# Design review: an antibody Fv against an Actinomycetes DUF5605 domain-containing protein

Target sequence: MPDGRIDPLPSDWDAPWGGSGGVQLVYFGFNRPRFRTIVRDPADEWIVDVVDTWGMTVTRVPGVFSGSFRVELPARQFMAIRLTKVLS

Starting Fv: VH: EVQLVESGGGVVQPGGSLRLSCAASGFTFSDHHMHWVRQAPGKGLEWVSVILGRSGLTYYADSVKGRFSISRDDSKNSLYLQMNSLRTEDTALYYCAKATKYKDSSGSVNIYVMDVWGQGTTVTVSS VL: QSVLTQPPSASGTPGQRVTISCSGSSSNIAKYPVNWYQQLPGTAPKLLIYSNNKRPSGVPDRFSGSKSGTSASLAISGLQSEDEADYYCAADSEPFVTVFGGGTKLTVL

A model of the two together, with the target as the first chain:
Amino acid sequence: MPDGRIDPLPSDWDAPWGGSGGVQLVYFGFNRPRFRTIVRDPADEWIVDVVDTWGMTVTRVPGVFSGSFRVELPARQFMAIRLTKVLS
Amino acid sequence: EVQLVESGGGVVQPGGSLRLSCAASGFTFSDHHMHWVRQAPGKGLEWVSVILGRSGLTYYADSVKGRFSISRDDSKNSLYLQMNSLRTEDTALYYCAKATKYKDSSGSVNIYVMDVWGQGTTVTVSS
Amino acid sequence: QSVLTQPPSASGTPGQRVTISCSGSSSNIAKYPVNWYQQLPGTAPKLLIYSNNKRPSGVPDRFSGSKSGTSASLAISGLQSEDEADYYCAADSEPFVTVFGGGTKLTVL
């Protein structure tokens, strides 16, 4: 599914990073998505990064996100979205 | 009515330490991000630090990283700034400020703004 | 050196319209909303404009804001003597991390 909804199925694992829990990574493999819609509990807030695993770049999506939100992607293979929980 | 009252300022020598406090009232303190912002005499505003409500995550300006530590005690509605290894350039009026949240037009992006400020407490670092 | 650039001063006469510019970059103003603060002499800053162009309750509609690209502007119409103050623009550079302009001293002649 190149474009679509992501329900709260991705594994959550605590990073050994200070001050927060809840980092999720959603990897799209060979798909070339132009966007993904992330759906999470509205009480939680997230910082969102677009990861180009092939180009080895991380681009912060401006803002602090909650509920249902659309993340624009560059329609390339091997992209991921990293979600970092900042409020729950 | 939202009120923020800073205290703990004073005169200290370079290399010294000082702890600032901010007493908050009129809102649910634990739900709100809290900031410190300083203003050197005759100069503009400089953001210093934030501590997030609920999660307690902290962020600092590069000029104070490693020397200042922001903390909060939600049971006392109080914000703190521990300042160590003080330098003359830390001389300023220190304000605490409360952030409020609003949503963008999409309804899914949370945006924060410092909407209420205290009157400040003065820190002077001089030999 | 402030991260956001403002003219150090501005002036006008009562009844006139004055604007105060704020110049930033792709890392702040282009990405994040701009806020404006008014600091009357001897007082704490007060939020004047948020989200580029919105006024908090109690701020007269003669204060307005706008943003284009990496720049923002505060406009004050119907200038009054009590508008004499320092004005600061602000924007985030990262989530939760705020940067300020250097401030503009507005004189009402």

Binder residues carry the prefix H: or L: for the heavy or light chain and are numbered sequentially along each chain; unprefixed residues belong to the target. All structures and binding effects here were computed, not measured.

The site lay mostly on target strands. CDR-H3 paired its backbone with Val64 and Ser66 and placed polar side chains against Glu45, while CDR-H2 met Val86 and Leu87. CDR-L1 rested on Pro62, and CDR-L3 reached Ile47, Arg60, Val64 and Val86.

## CDR-L3 and the surface around Val64

Step 1 changed L:phenylalanine 96 to isoleucine, and this variant was predicted to bind far less tightly than the starting design. The aromatic ring had lain against Val64 and Val86; with isoleucine, the complex could not be modelled reliably. A smaller, branched side chain may have been unable to span the two valines.

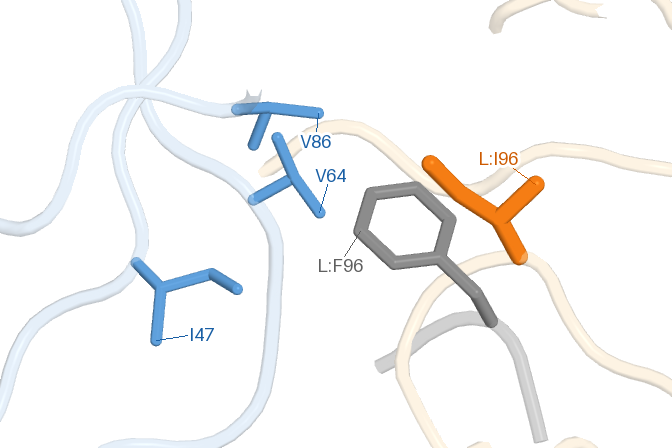
L:phenylalanine 96 (gray) to isoleucine (orange), with target residues Ile47, Val64 and Val86 in blue. Here and below, any dashes link polar atoms that lie close in one sampled model; only those that persist from model to model count as bonds in the text.

Step 2 changed L:proline 95 to glutamate, and predicted binding improved greatly. Proline had touched only Ile47. Glutamate kept that contact, extended along Arg60, Gly63 and Val64, formed a salt bridge with Arg60 and hydrogen-bonded to the Gly63 backbone. Its methylene groups probably supplied packing while carrying the carboxylate to both polar partners. This design became the current lead.

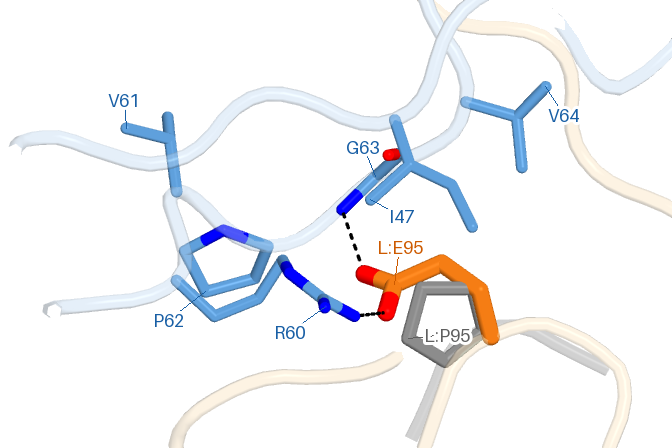
L:proline 95 to glutamate, with Ile47 and the stretch from Arg60 to Val64.

## The heavy-chain loops at Ser66, Val86 and Leu87

In step 3, with H:serine 108 changed to histidine, modelled binding appeared diminished relative to the current lead. Histidine preserved the backbone pairing with Ser66 and the contact with Phe69, and added packing against Ser68 and a hydrogen bond to its backbone. These extra contacts did not explain the decline.

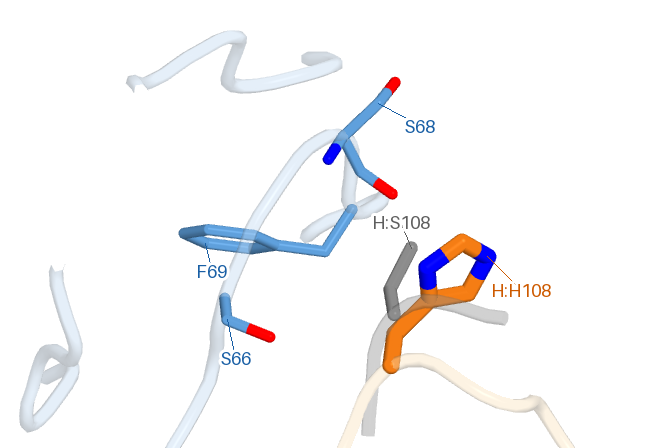
H:serine 108 to histidine, with Ser66, Ser68 and Phe69.

The step 4 variant, H:arginine 54 to serine, behaved as a weaker binder in the prediction. Arginine had rested against Leu87 and hydrogen-bonded to the Ser88 backbone, whereas serine only grazed Leu87. Elsewhere, H:Leu57 lost its packing with Val86, and Glu45 lost both its salt bridge with H:Lys101 and its packing with H:Asn110. The cost may have come from this wider loosening.

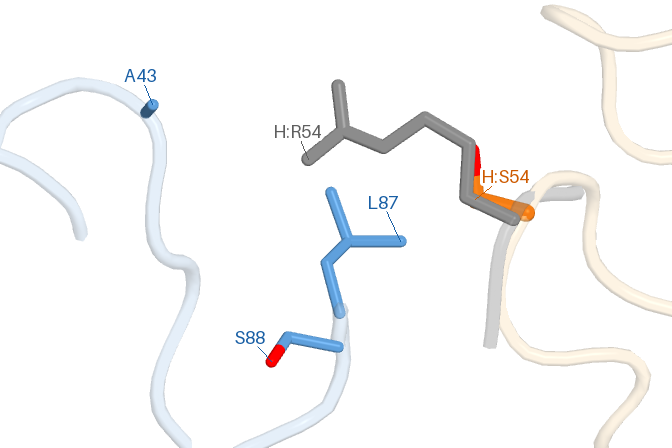
H:arginine 54 to serine, with Ala43, Leu87 and Ser88.

Step 5, H:lysine 103 to arginine, gave a variant expected to bind about as tightly as the current lead, and lysine was retained. Both residues hydrogen-bonded to Ser66, suggesting that either long, basic donor could serve.

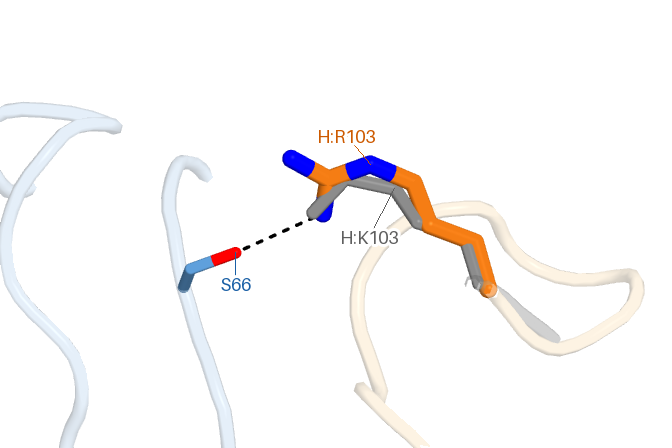
H:lysine 103 to arginine, with Ser66.

Step 6 changed H:serine 108 to valine, and computed binding held steady, so serine stayed. The Ser66 pairing and Phe69 contact both persisted. A main-chain hydrogen bond needs no particular side chain, and the contrast with histidine suggested that compactness mattered more here than polarity.

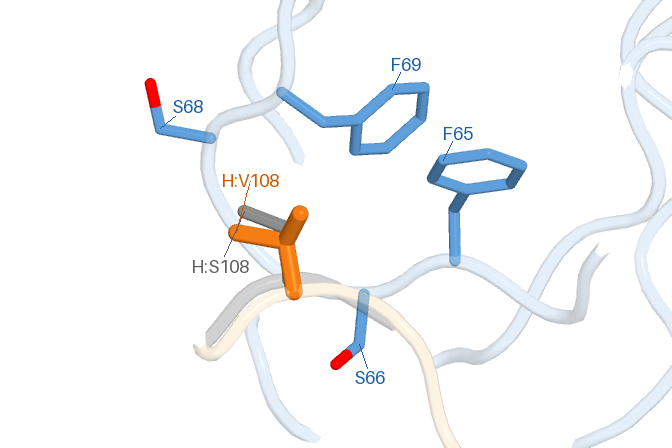
H:serine 108 to valine, with Phe65, Ser66, Ser68 and Phe69.

## Around Val86 and Glu45

With H:leucine 52 changed to glutamate in step 7, predicted binding appeared sharply diminished. Leucine had only brushed Val86, yet the mutant could not be placed on the target with confidence. A carboxylate may have been costly to shield from water beside that nonpolar residue, or leucine may have supported the loop's shape.

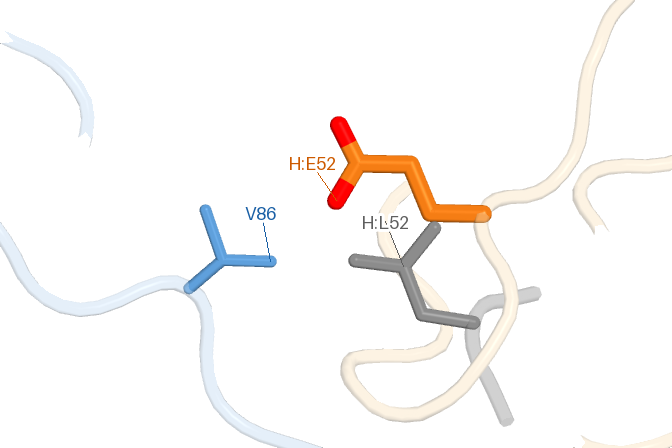
H:leucine 52 to glutamate, with Val86.

The step 8 variant, L:phenylalanine 96 to leucine, was modelled as a severely compromised binder. The ring's contacts with Val64 and Val86 again gave way to an uncertain binding arrangement. With both leucine and isoleucine falling short, hydrophobicity alone seemed insufficient, and the ring's size or flat shape probably mattered.

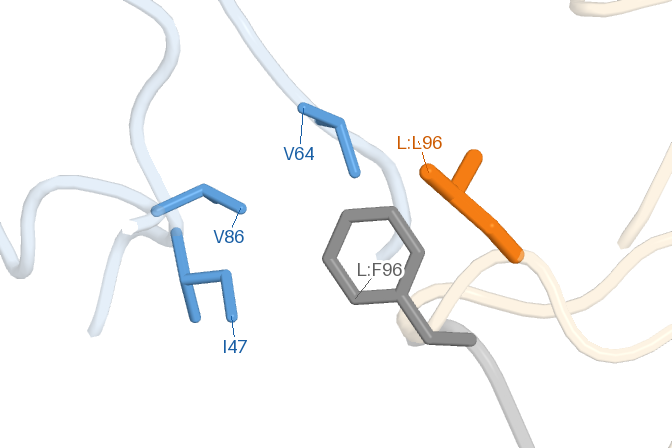
L:phenylalanine 96 to leucine, with Ile47, Val64 and Val86.

Step 9, H:arginine 54 to asparagine, was predicted to leave binding about as tight as in the current lead and was not carried forward. Asparagine gave up the Leu87 and Ser88 contacts without finding a lasting partner, and the H:Lys101 salt bridge to Glu45 disappeared. Those interactions therefore looked dispensable, and their loss alone could not account for the serine result.

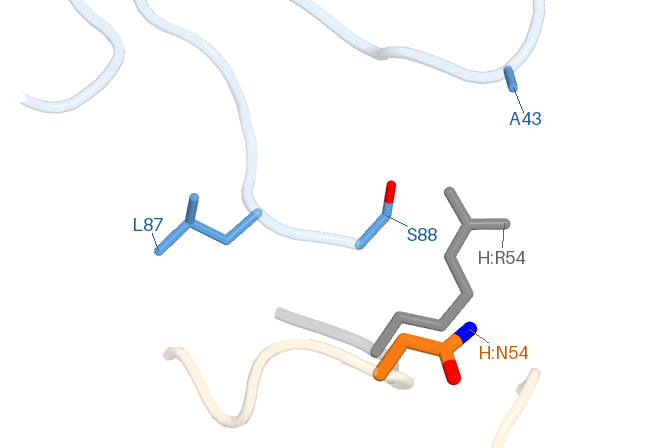
H:arginine 54 to asparagine, with Ala43, Leu87 and Ser88.

Step 10 changed H:tyrosine 112 to arginine, and computed binding deteriorated badly. Tyrosine had hydrogen-bonded to Glu45; arginine yielded no trustworthy model of the complex. Although a positive charge could in principle complement Glu45, the position appeared to depend on a rigid ring presenting a well-placed hydroxyl.

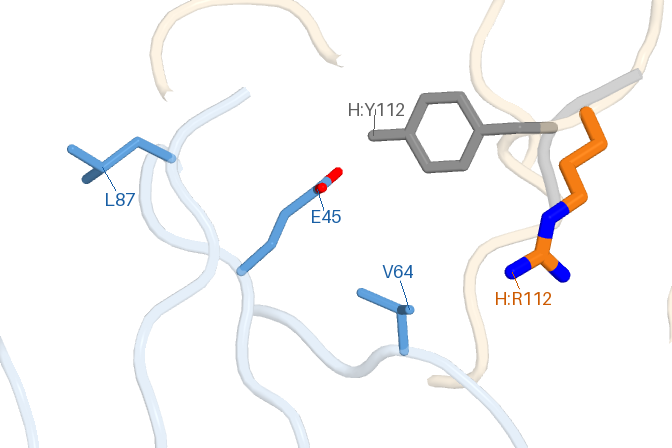
H:tyrosine 112 to arginine, with Glu45, Val64 and Leu87.

## The Arg60 to Phe65 stretch and the Leu87 edge

In step 11, with L:glutamate 94 changed to aspartate, modelled binding appeared unaffected, and glutamate remained. L:Glu94 had paired with Arg60 in the starting design but had no persistent contact in the current lead. Aspartate restored a salt bridge there, perhaps to little effect because L:Glu95 already engaged the same arginine.

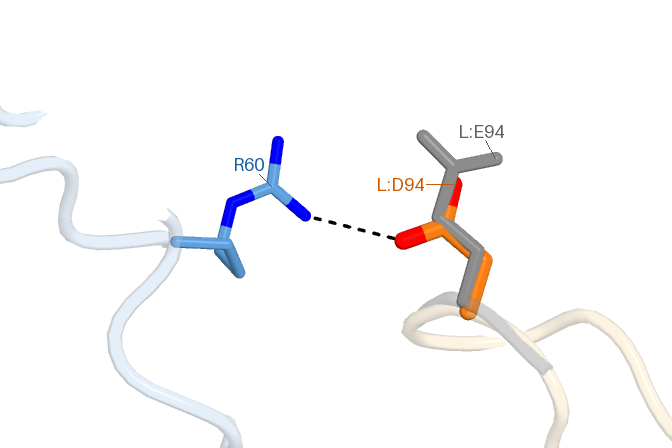
L:glutamate 94 to aspartate, with Arg60.

The step 12 variant, L:glutamate 95 to leucine, behaved as a much poorer binder in the prediction. Leucine still lay against Ile47, Gly63 and Val64, but lost all contact with Arg60 and the hydrogen bond to Gly63. H:Tyr112 gained packing with Val64, while H:Leu57 lost it with Val86 and H:Asn110 with Glu45. Nonpolar contact apparently could not replace the carboxylate's interactions.

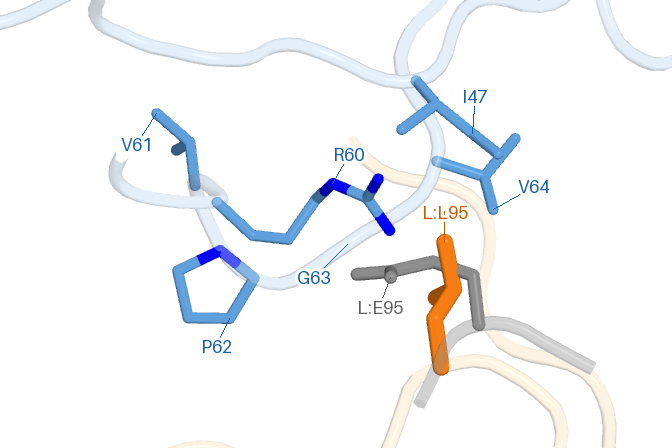
L:glutamate 95 to leucine, with Ile47 and Arg60 through Val64.

Step 13, H:arginine 54 to threonine, produced a variant expected to bind about as tightly as the current lead, which kept its arginine. Threonine held neither Leu87 nor Ser88, and Glu45 lost its H:Lys101 salt bridge and H:Asn110 packing. Of the replacements here, only serine also separated H:Leu57 from Val86, a possible but unproven reason for its poorer showing.

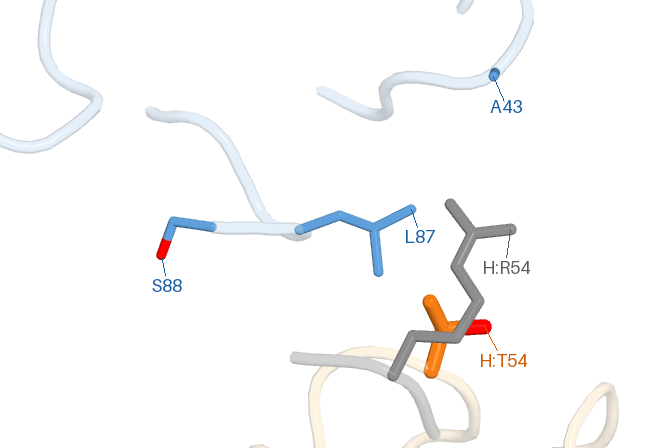
H:arginine 54 to threonine, with Ala43, Leu87 and Ser88.

Step 14 changed L:lysine 31 to leucine; predicted binding held steady, and the mutation was not kept. Both side chains leaned on Pro62, which suggested that lysine contributed through its hydrocarbon stem more than its charge.

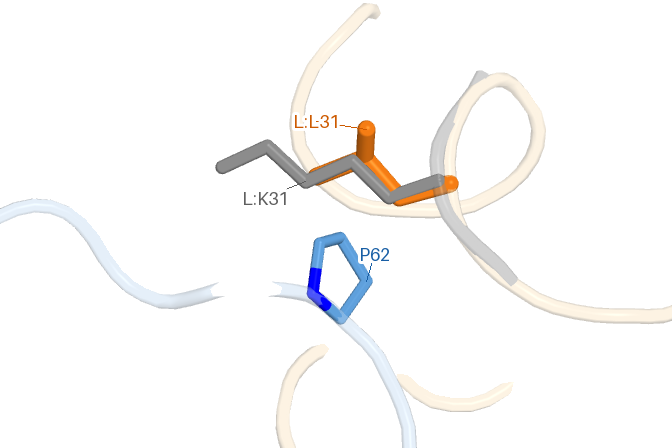
L:lysine 31 to leucine, with Pro62.

With L:glutamate 95 changed to aspartate in step 15, computed binding appeared greatly diminished. Aspartate retained the Arg60 salt bridge but lost the packing and the Gly63 hydrogen bond. L:Glu94 now lay against Arg60 and close to the like-charged Asp49, H:Tyr112 gained contact with Val64, and H:Asn110 lost its packing with Glu45. Charge alone seemed inadequate on a side chain one methylene shorter.

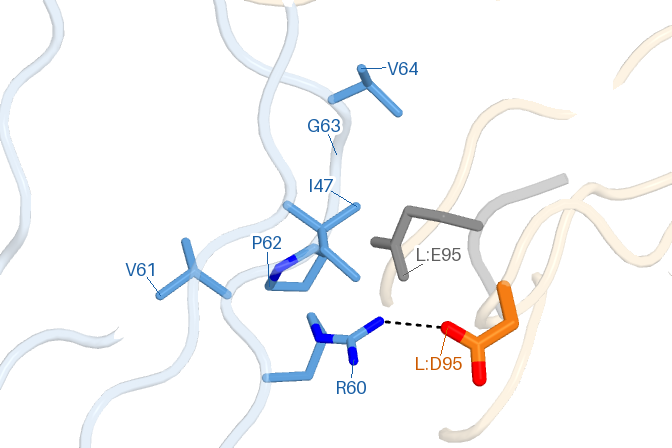
L:glutamate 95 to aspartate, with Ile47 and Arg60 through Val64.

The step 16 variant, L:glutamate 95 to valine, was modelled as a far weaker binder. Like the original proline, valine reached only Ile47. A renewed salt bridge from L:Glu94 to Arg60 and packing of H:Tyr112 against Val64 did not compensate. Together, the variants at this position implied a need for both reach and a carboxylate.

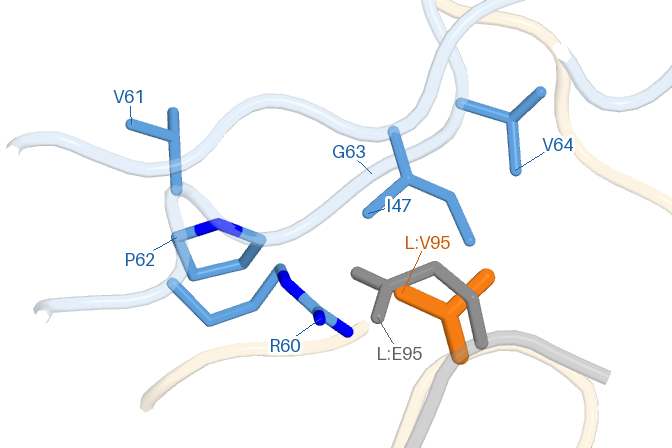
L:glutamate 95 to valine, with Ile47 and Arg60 through Val64.

Step 17 changed H:valine 109 to isoleucine, and this variant was predicted to bind more tightly than the current lead, which it replaced. Valine had touched Gly63 and Phe65 in the starting design, but only Phe65 in the lead. Isoleucine reached both, probably because its extra carbon filled the space toward Gly63 while preserving the branched, nonpolar shape.

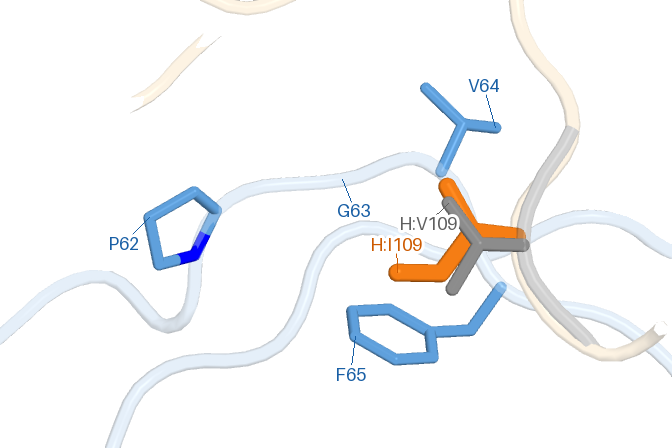
H:valine 109 to isoleucine, with Pro62, Gly63, Val64 and Phe65.

## The whole interface

The best design combined L:proline 95 to glutamate with H:valine 109 to isoleucine. It was predicted to bind far better than the starting Fv, and its interface was modelled with confidence.

Final Fv: VH: EVQLVESGGGVVQPGGSLRLSCAASGFTFSDHHMHWVRQAPGKGLEWVSVILGRSGLTYYADSVKGRFSISRDDSKNSLYLQMNSLRTEDTALYYCAKATKYKDSSGSINIYVMDVWGQGTTVTVSS VL: QSVLTQPPSASGTPGQRVTISCSGSSSNIAKYPVNWYQQLPGTAPKLLIYSNNKRPSGVPDRFSGSKSGTSASLAISGLQSEDEADYYCAADSEEFVTVFGGGTKLTVL

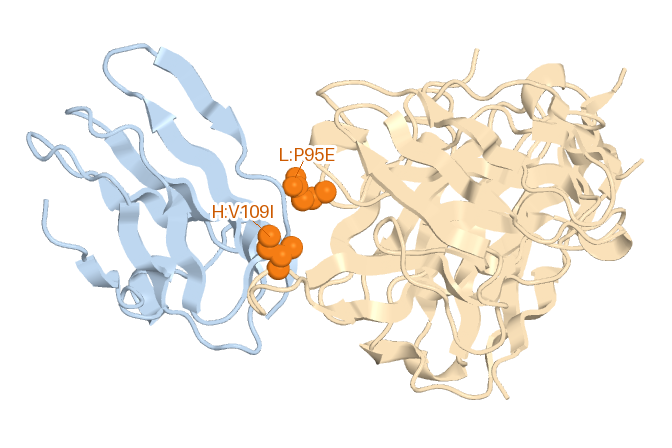
The final complex, with the target in pale blue, the binder in pale orange and the mutated side chains L:Glu95 and H:Ile109 as orange spheres.

The predictions favored a close fit along Arg60 to Phe65. That meant glutamate at L:95, long enough to pack while engaging both Arg60 and the Gly63 backbone, and isoleucine at H:109 against Gly63 and Phe65. They also favored keeping the aromatic L:Phe96 across Val64 and Val86, H:Tyr112 at Glu45 and the nonpolar H:Leu52 near Val86. The backbone pairing of H:Ser108 and H:Asn110 with Ser66 and Val64 persisted in the final design, although its contribution was never isolated.

There was latitude for arginine at H:103, valine at H:108, asparagine or threonine at H:54, leucine at L:31 and aspartate at L:94, none with a predicted gain. The predictions disfavored histidine at H:108 and serine at H:54. They weighed most heavily against aliphatic replacements at L:96, shorter or nonpolar residues at L:95, glutamate at H:52 and arginine at H:112.